The target is an ABM domain-containing protein from Bacteroidota.

Target sequence: MFVRLTFLTIQSKDAEKMKRIYIDKITPVVKAQKGNVGIRLLEPVKGENPEYVSLTEWQTAADAEAYEASGTYRQLVDSLKDMYTAKPVLKTYNVVESKVAITP

Starting nanobody, numbered sequentially along the chain: EVQLQASGGGLVQAGGSLRLSCAASRSISDAVLVGWYRQAPGKQRELVASIIDEDSIYYPDSVKGRFAISRDNAENTVYLQMNSLKPEDTAVYYCNTVYKNRGRFWGQGTQVTVSS

Predicted structure:
Amino acid sequence: MFVRLTFLTIQSKDAEKMKRIYIDKITPVVKAQKGNVGIRLLEPVKGENPEYVSLTEWQTAADAEAYEASGTYRQLVDSLKDMYTAKPVLKTYNVVESKVAITP
Amino acid sequence: EVQLQASGGGLVQAGGSLRLSCAASRSISDAVLVGWYRQAPGKQRELVASIIDEDSIYYPDSVKGRFAISRDNAENTVYLQMNSLKPEDTAVYYCNTVYKNRGRFWGQGTQVTVSS
């Protein structure tokens, strides 16, 4: 599993509008991409840090690369451009799988 | 089920213009994304233009300033105006929609051929 994190610093006045756009527009567009496993928006815990995180999960790195190469990722990030206080940052990860079964 | 019918392709000389149309069987006012992709022989399908909401429009650098996407919700149609066409724009062009609860739909392609 391949994970993309986009770190977004959003103007306080735009936070509710940004969340609405993420739920109503960004989420369905990303879910329609081949190989998308999941998408979530992480909201900062009160007083902890100023960043939201867009988390997307992909079956393969190739699926995530196709999503970016298509320009769809750039378009979605740019749709919020007037709401940012800092340039968005993308970081990518592989999931490290447990070698031992963990029972809750 | 959403059906999309793309039309308006053809043969044109370099520097010429074409306008592609895409008629949808479902209201495009409900779509979260409308767009155009293209695929040249032996290449992957690539995005050429898209609209998210009424005012979020994207073009890749290869077509920016030459192509213009628009939508007519009353006619239920998406357009692609292509100006200053180049031989490298030769491809099959596909229209595309995404609906919140229905997913992504593709039109049948329309061939655009640009002669040098």

Every structure and every effect on binding described here was computed, not measured.

The first mutant combined L33Y, I52P and V98Y. Binder L33 in CDR1 had rested against target V29, I52 in CDR2 against target Q75 and L76, and V98 in CDR3 against target A32. The set was predicted to impair binding, and no reliable complex emerged. The tyrosines may have been too large for these helical surfaces, or proline may have distorted CDR2.

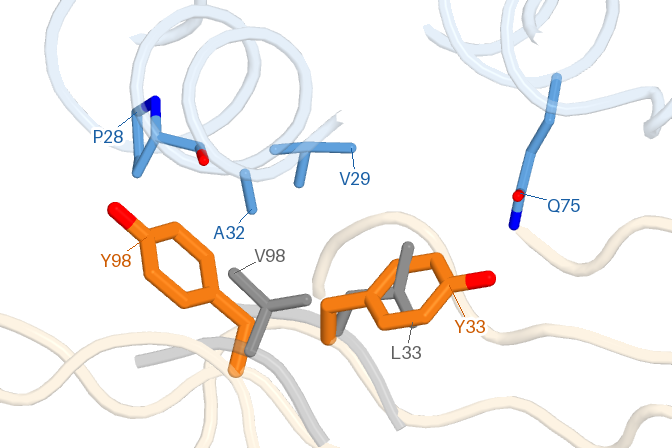
L33Y and V98Y overlaid on the earlier pose near target P28, V29, A32 and Q75, with old side chains gray, new ones orange and target residues blue. These views use one predicted model apiece and draw its polar contacts as dashes; the text follows the consensus of the predictions, so the two can differ.

S50P, V98A and K100H were also made in the starting design. Binder S50 had hydrogen-bonded to target Q75, V98 had touched target A32, and K100 had lain against target P28 while forming a salt bridge with D24. This mutant came out behind in the prediction, its placement uncertain. Proline lacks both serine's hydroxyl and a backbone NH, so lost bonding to Q75 was one possible cause.

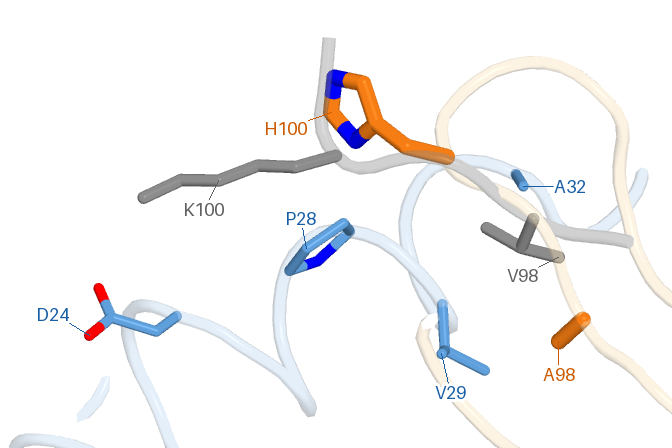
V98A and K100H beside target D24, P28, V29 and A32.

Next came L33M, I52L and I57K, at binder positions that had met target V29, met Q75 and L76, and grazed Q75, respectively. The combination was predicted to improve binding and became the current lead. Binder M33 reached both V29 and Q75, L52 turned to target K25, and K57 made no lasting contact. Elsewhere, binder L47 gained target Q75, Y58 gained D78, and V98 moved from A32 to V29. Flexible methionine may have fitted better between the helices, though its contribution was not isolated.

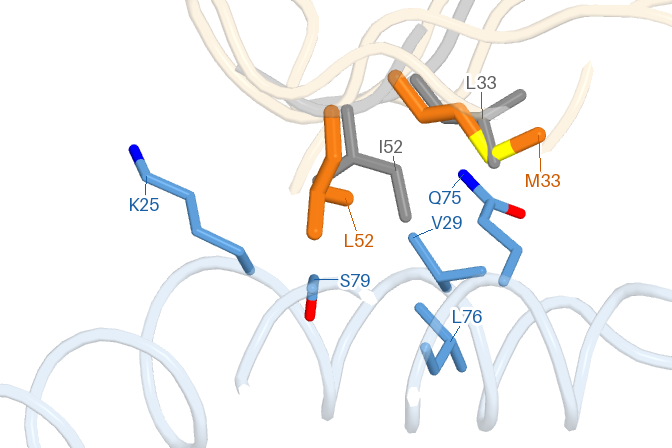
I52L and L33M among target K25, V29, Q75, L76 and S79.

M33H and R104K replaced that methionine and a CDR3 arginine that only brushed target V29, A32 and Q33. The pair was computed to be strongly unfavorable, with no dependable binding geometry. A rigid, polar histidine was plausibly a poor partner for the methyl groups of V29.

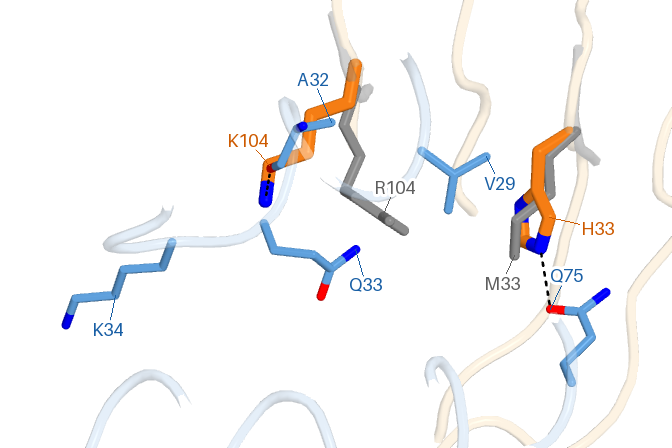
R104K and M33H near target V29, A32, Q33, K34 and Q75.

Y58N and V98I altered a binder tyrosine lying along target R74, Q75 and D78 and a valine touching target V29. The mutant came out ahead in the prediction and took over as the current lead. N58 hydrogen-bonded to the backbone of target S70 and sat against G71 and Q75, while I98 spanned target P28, V29 and A32. A compact amide and a slightly larger aliphatic group apparently let the surfaces settle differently. Binder L47 now leaned on S70, L52 returned to Q75, and S56 made a backbone hydrogen bond with Q75. In exchange, binder M33 left Q75, Y37 lost a hydrogen bond to target T72, and L47 lost its backbone bond to S70.

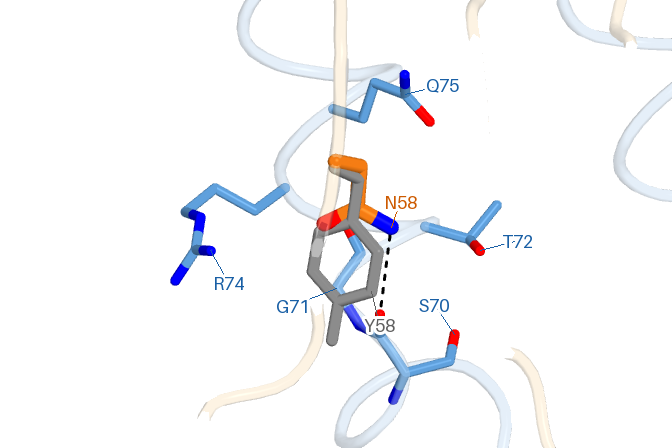
Y58N, with the old binder overlaid on the new pose, near target S70, G71, T72, R74 and Q75.

In the following mutant, L52F and I98A changed the binder leucine against target Q75 and L76 and the isoleucine covering target P28, V29 and A32. Predicted binding fell sharply, and the nanobody could not be placed with confidence. Alanine probably left that nonpolar patch uncovered, and phenylalanine may have crowded the other helix.

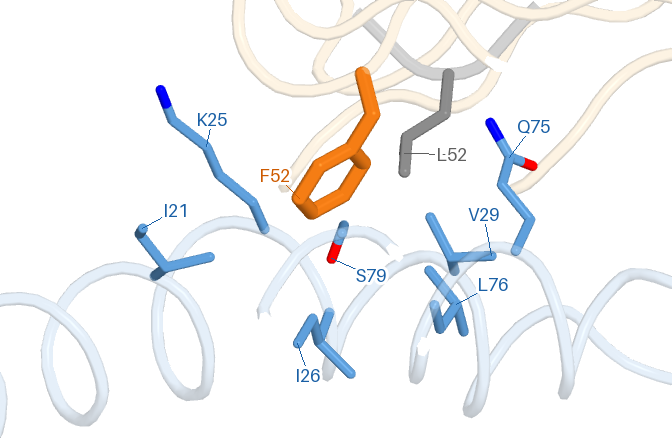
L52F amid target I21, K25, I26, V29, Q75, L76 and S79.

E54D, I98V and R104D were tried together. Binder E54 had no persistent partner, I98 covered the patch around target V29, and R104 by now lay against target A32 and hydrogen-bonded to its backbone. The mutant came out far behind in the prediction, without a trustworthy structure. Aspartate cannot replace arginine as a donor to a backbone carbonyl, and the return to valine may have cost nonpolar coverage.

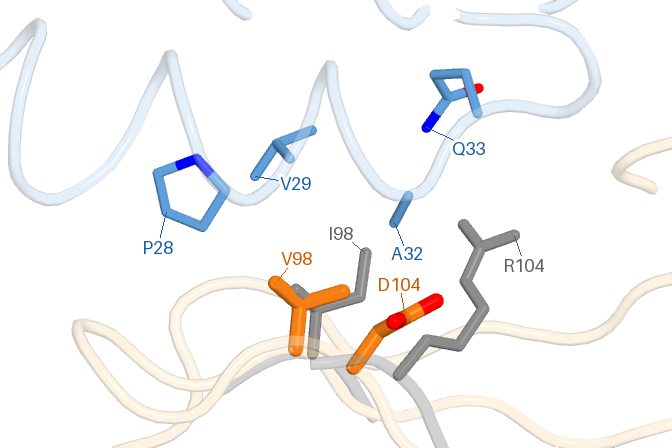
I98V and R104D facing target P28, V29, A32 and Q33.

S50R, S56N and R104K involved two binder serines hydrogen-bonded to target Q75, S56 through a backbone bond, and the arginine bonded to target A32. They were predicted to impair binding severely and left the complex ill defined. Arginine may not have fitted the space beside Q75, while lysine at 104 kept the charge but lacked the reach and flat donor group of arginine.

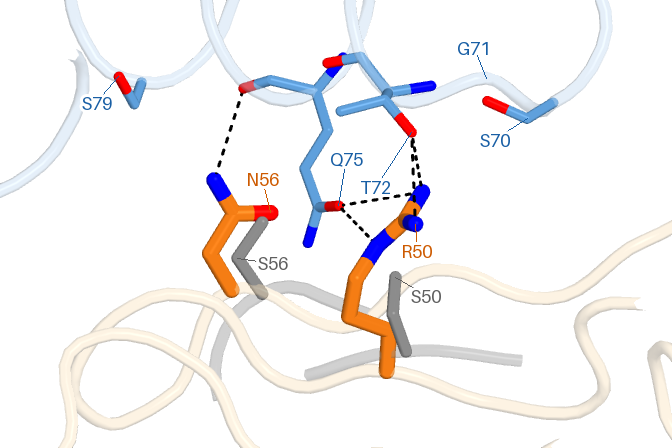
S50R and S56N near target S70, G71, T72, Q75 and S79.

M33Q, L52T and K100H followed. Binder M33 had touched target V29, L52 had touched Q75 and L76, and K100 had been salt-bridged to D24. The computed effect was very unfavorable, and no clear arrangement was found. Polar groups at 33 and 52 may have been costly to bury against V29 and L76; the part played by histidine could not be separated.

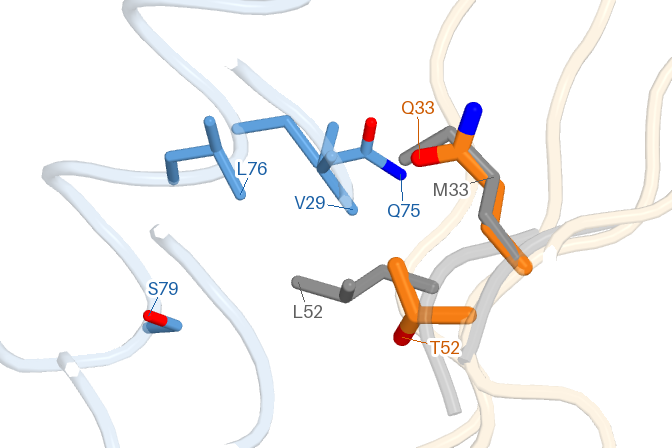
M33Q and L52T overlaid on the earlier pose near target V29, Q75, L76 and S79.

M33L and R104D restored the original leucine opposite target V29 and replaced the arginine at target A32. This pair fell far behind in the prediction, again with no credible docking. Since leucine had supported an interface in the starting design, suspicion fell mainly on the aspartate, although neither mutation was tested alone.

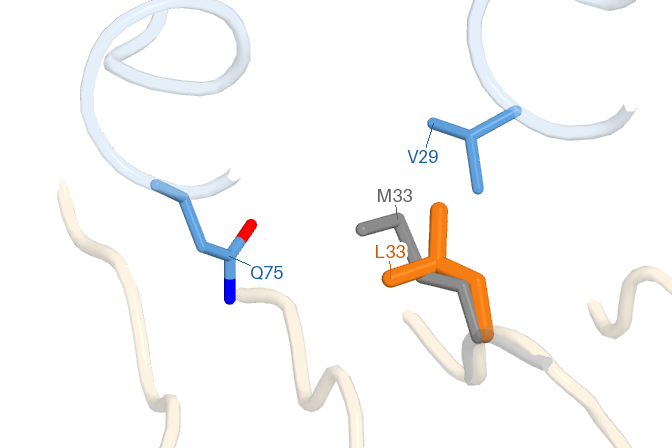
M33L overlaid on the earlier pose near target V29 and Q75.

N58L and I98F exchanged the binder asparagine bonded to the target S70 backbone and the isoleucine over target P28, V29 and A32. A large loss of binding was predicted, and the orientation became uncertain. Leucine is about the size of asparagine but has no side-chain hydrogen-bonding group, and phenylalanine may have been too bulky at 98, as suspected earlier for tyrosine.

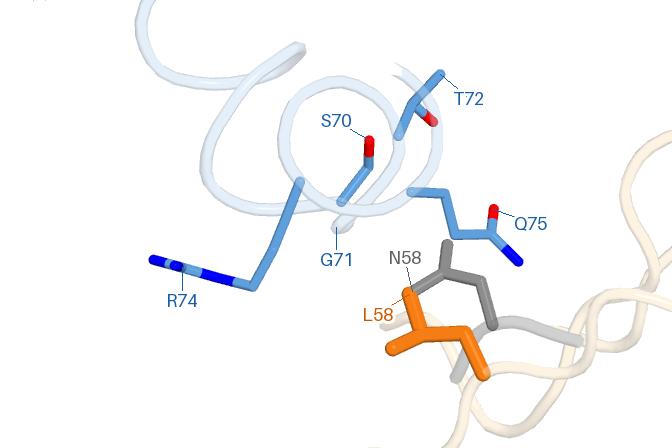
N58L beside target S70, G71, T72, R74 and Q75.

D53S, S56N and N58E all lay in CDR2, where D53 had formed a salt bridge with target K25, S56 had bonded to Q75, and N58 had bonded to S70 while touching G71 and Q75. The trio was computed to be highly unfavorable. S53 still touched and hydrogen-bonded to K25, but N56 merely skimmed Q75 and S79, and E58 kept only its contact with Q75. Target P28 passed from binder I98 to V32. Losing the hydrogen bonds around S70 and Q75 offered a likely explanation.

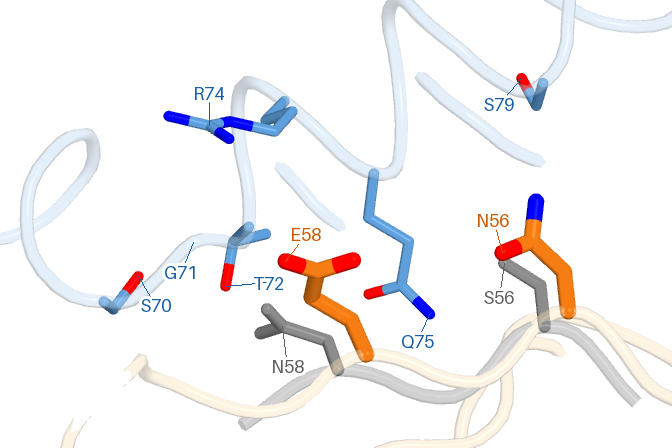
N58E and S56N near target S70, G71, T72, R74, Q75 and S79.

I98S and Y99F changed neighboring CDR3 residues, one covering target P28, V29 and A32 and the other only just reaching P28. The prediction put this mutant well behind the current lead and gave no firm pose. A small, polar serine on the hydrophobic patch seemed a likelier cause than the loss of a peripheral tyrosine hydroxyl.

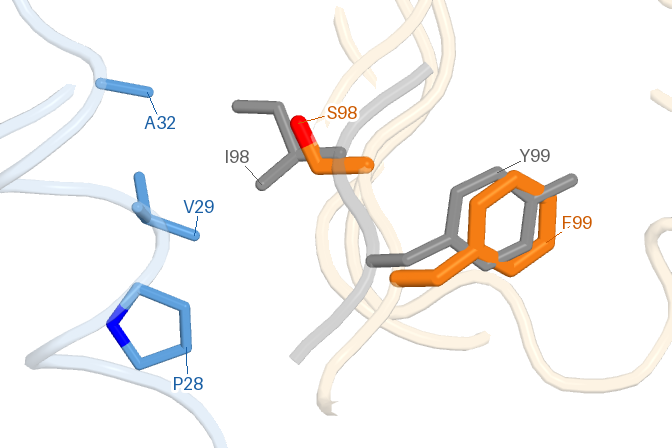
I98S and Y99F overlaid on the earlier pose near target P28, V29 and A32.

D53W and K100H replaced the binder residues that formed salt bridges with target K25 and D24, respectively. The pair was predicted to improve binding and became the current lead. W53 lay against target I21, K25, I26, L76 and S79, bridging the two helices, and H100 stayed against D24 with a hydrogen bond to its backbone. Binder V32 gained target P28 and V29, and E54 gained S79. Burying an indole in this largely nonpolar groove probably outweighed the lost ion pairs. Histidine's own share remained unknown, but its presence in two earlier unfavorable mutants had not ruled it out.

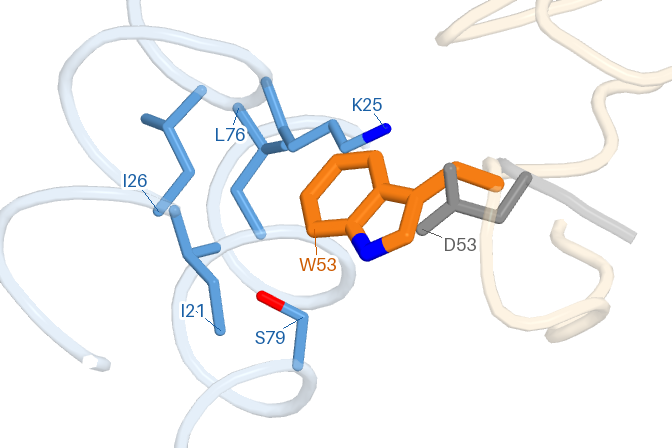
D53W among target I21, K25, I26, L76 and S79.

V32G and N58T were then made in this background, where binder V32 touched target K25, P28 and V29 and N58 still bonded to target S70. The mutant was predicted to bind much more weakly. G32 retained only a faint contact with V29, and T58 touched Q75 but no longer S70 or G71. Each mutation removed interactions, so both may have contributed.

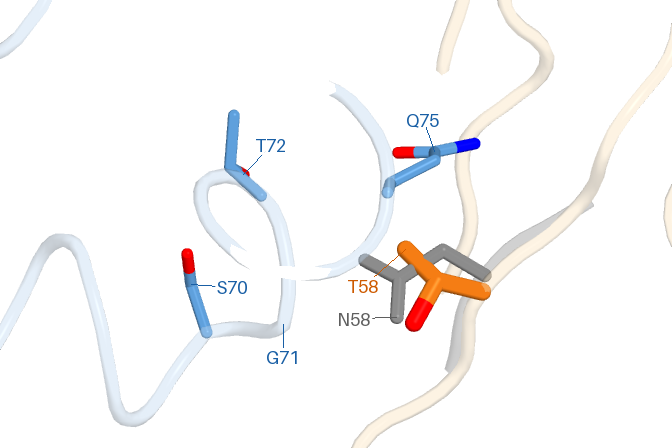
N58T near target S70, G71, T72 and Q75.

V32E and S50T changed the same valine and the binder serine hydrogen-bonded to target Q75. Together they were computed to be unfavorable. T50 preserved the hydrogen bond, while E32 formed a salt bridge with target K25 but gave up P28 and V29. The ion pair apparently did not repay the lost nonpolar contact.

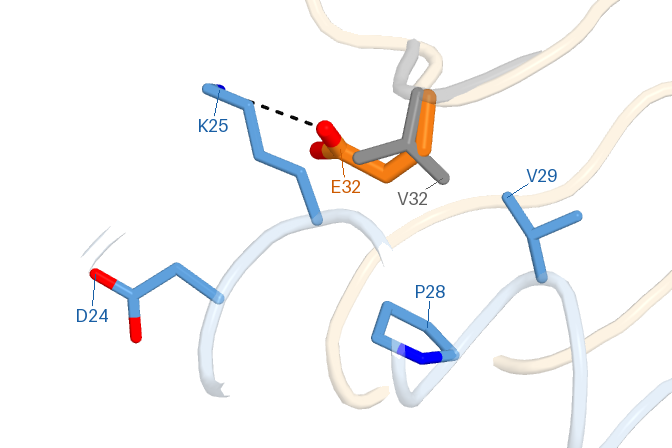
V32E beside target D24, K25, P28 and V29.

S50T was also paired with K57T, at a binder position that only grazed target Q75. Predicted binding was essentially unchanged, and the current lead was kept. T50 again bonded to Q75 and T57 remained marginal, although binder S56 lost a hydrogen bond to Q75. This tolerance of threonine at 50 pointed to V32E as the liability in the preceding mutant.

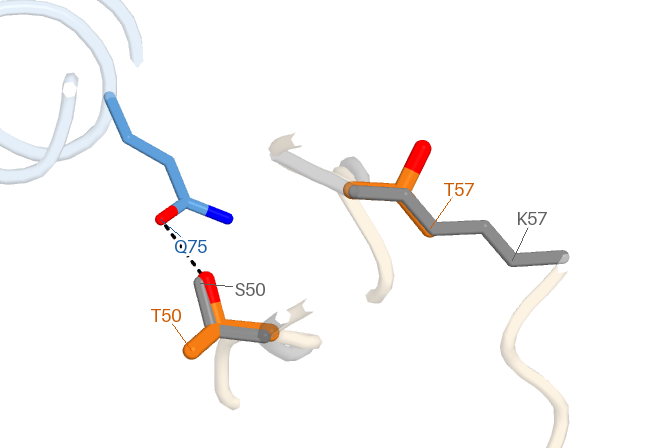
S50T and K57T next to target Q75.

The best design overall carried L33M, I52L, D53W, I57K, Y58N, V98I and K100H. It came out far ahead of the starting nanobody in the prediction, with a confidently modelled interface.

Final sequence: EVQLQASGGGLVQAGGSLRLSCAASRSISDAVMVGWYRQAPGKQRELVASILWEDSKNYPDSVKGRFAISRDNAENTVYLQMNSLKPEDTAVYYCNTIYHNRGRFWGQGTQVTVSS

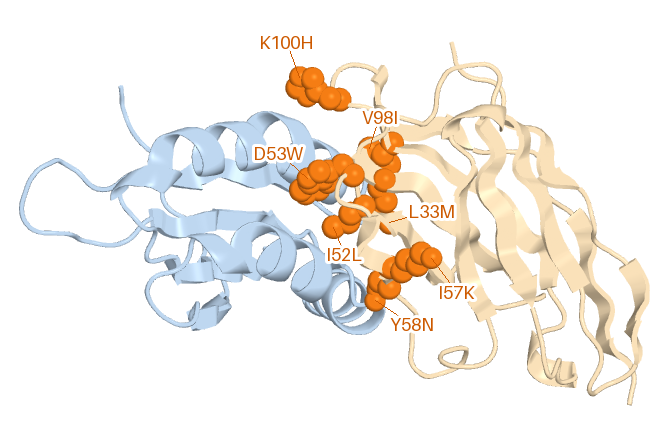
The final complex, with the target pale blue, the binder pale orange and side chains that differ from the start shown as orange spheres.

On this target, the predictions favored nonpolar coverage of two helices, edged by hydrogen bonds. Target P28, V29 and A32 were best served by medium-sized hydrophobic side chains: binder V32, M33 and I98. The groove lined by target I21, K25, I26, L76 and S79 accepted a large aromatic residue, binder W53, with L52 alongside. Around target S70 and Q75, compact polar groups were preferred, namely serine or threonine at binder 50, serine at 56 and asparagine at 58. Binder H100 and R104 bonded to the target backbone at D24 and A32, whereas position 57 appeared permissive.

The predictions argued against aromatic, very small or polar residues at binder 98, polar residues at 33, proline in CDR2, and replacing N58 or R104. They also disfavored trading the nonpolar contacts of binder V32 for a salt bridge to target K25. Because the mutations came in groups, these preferences remained inferences, firmest where several mutants agreed.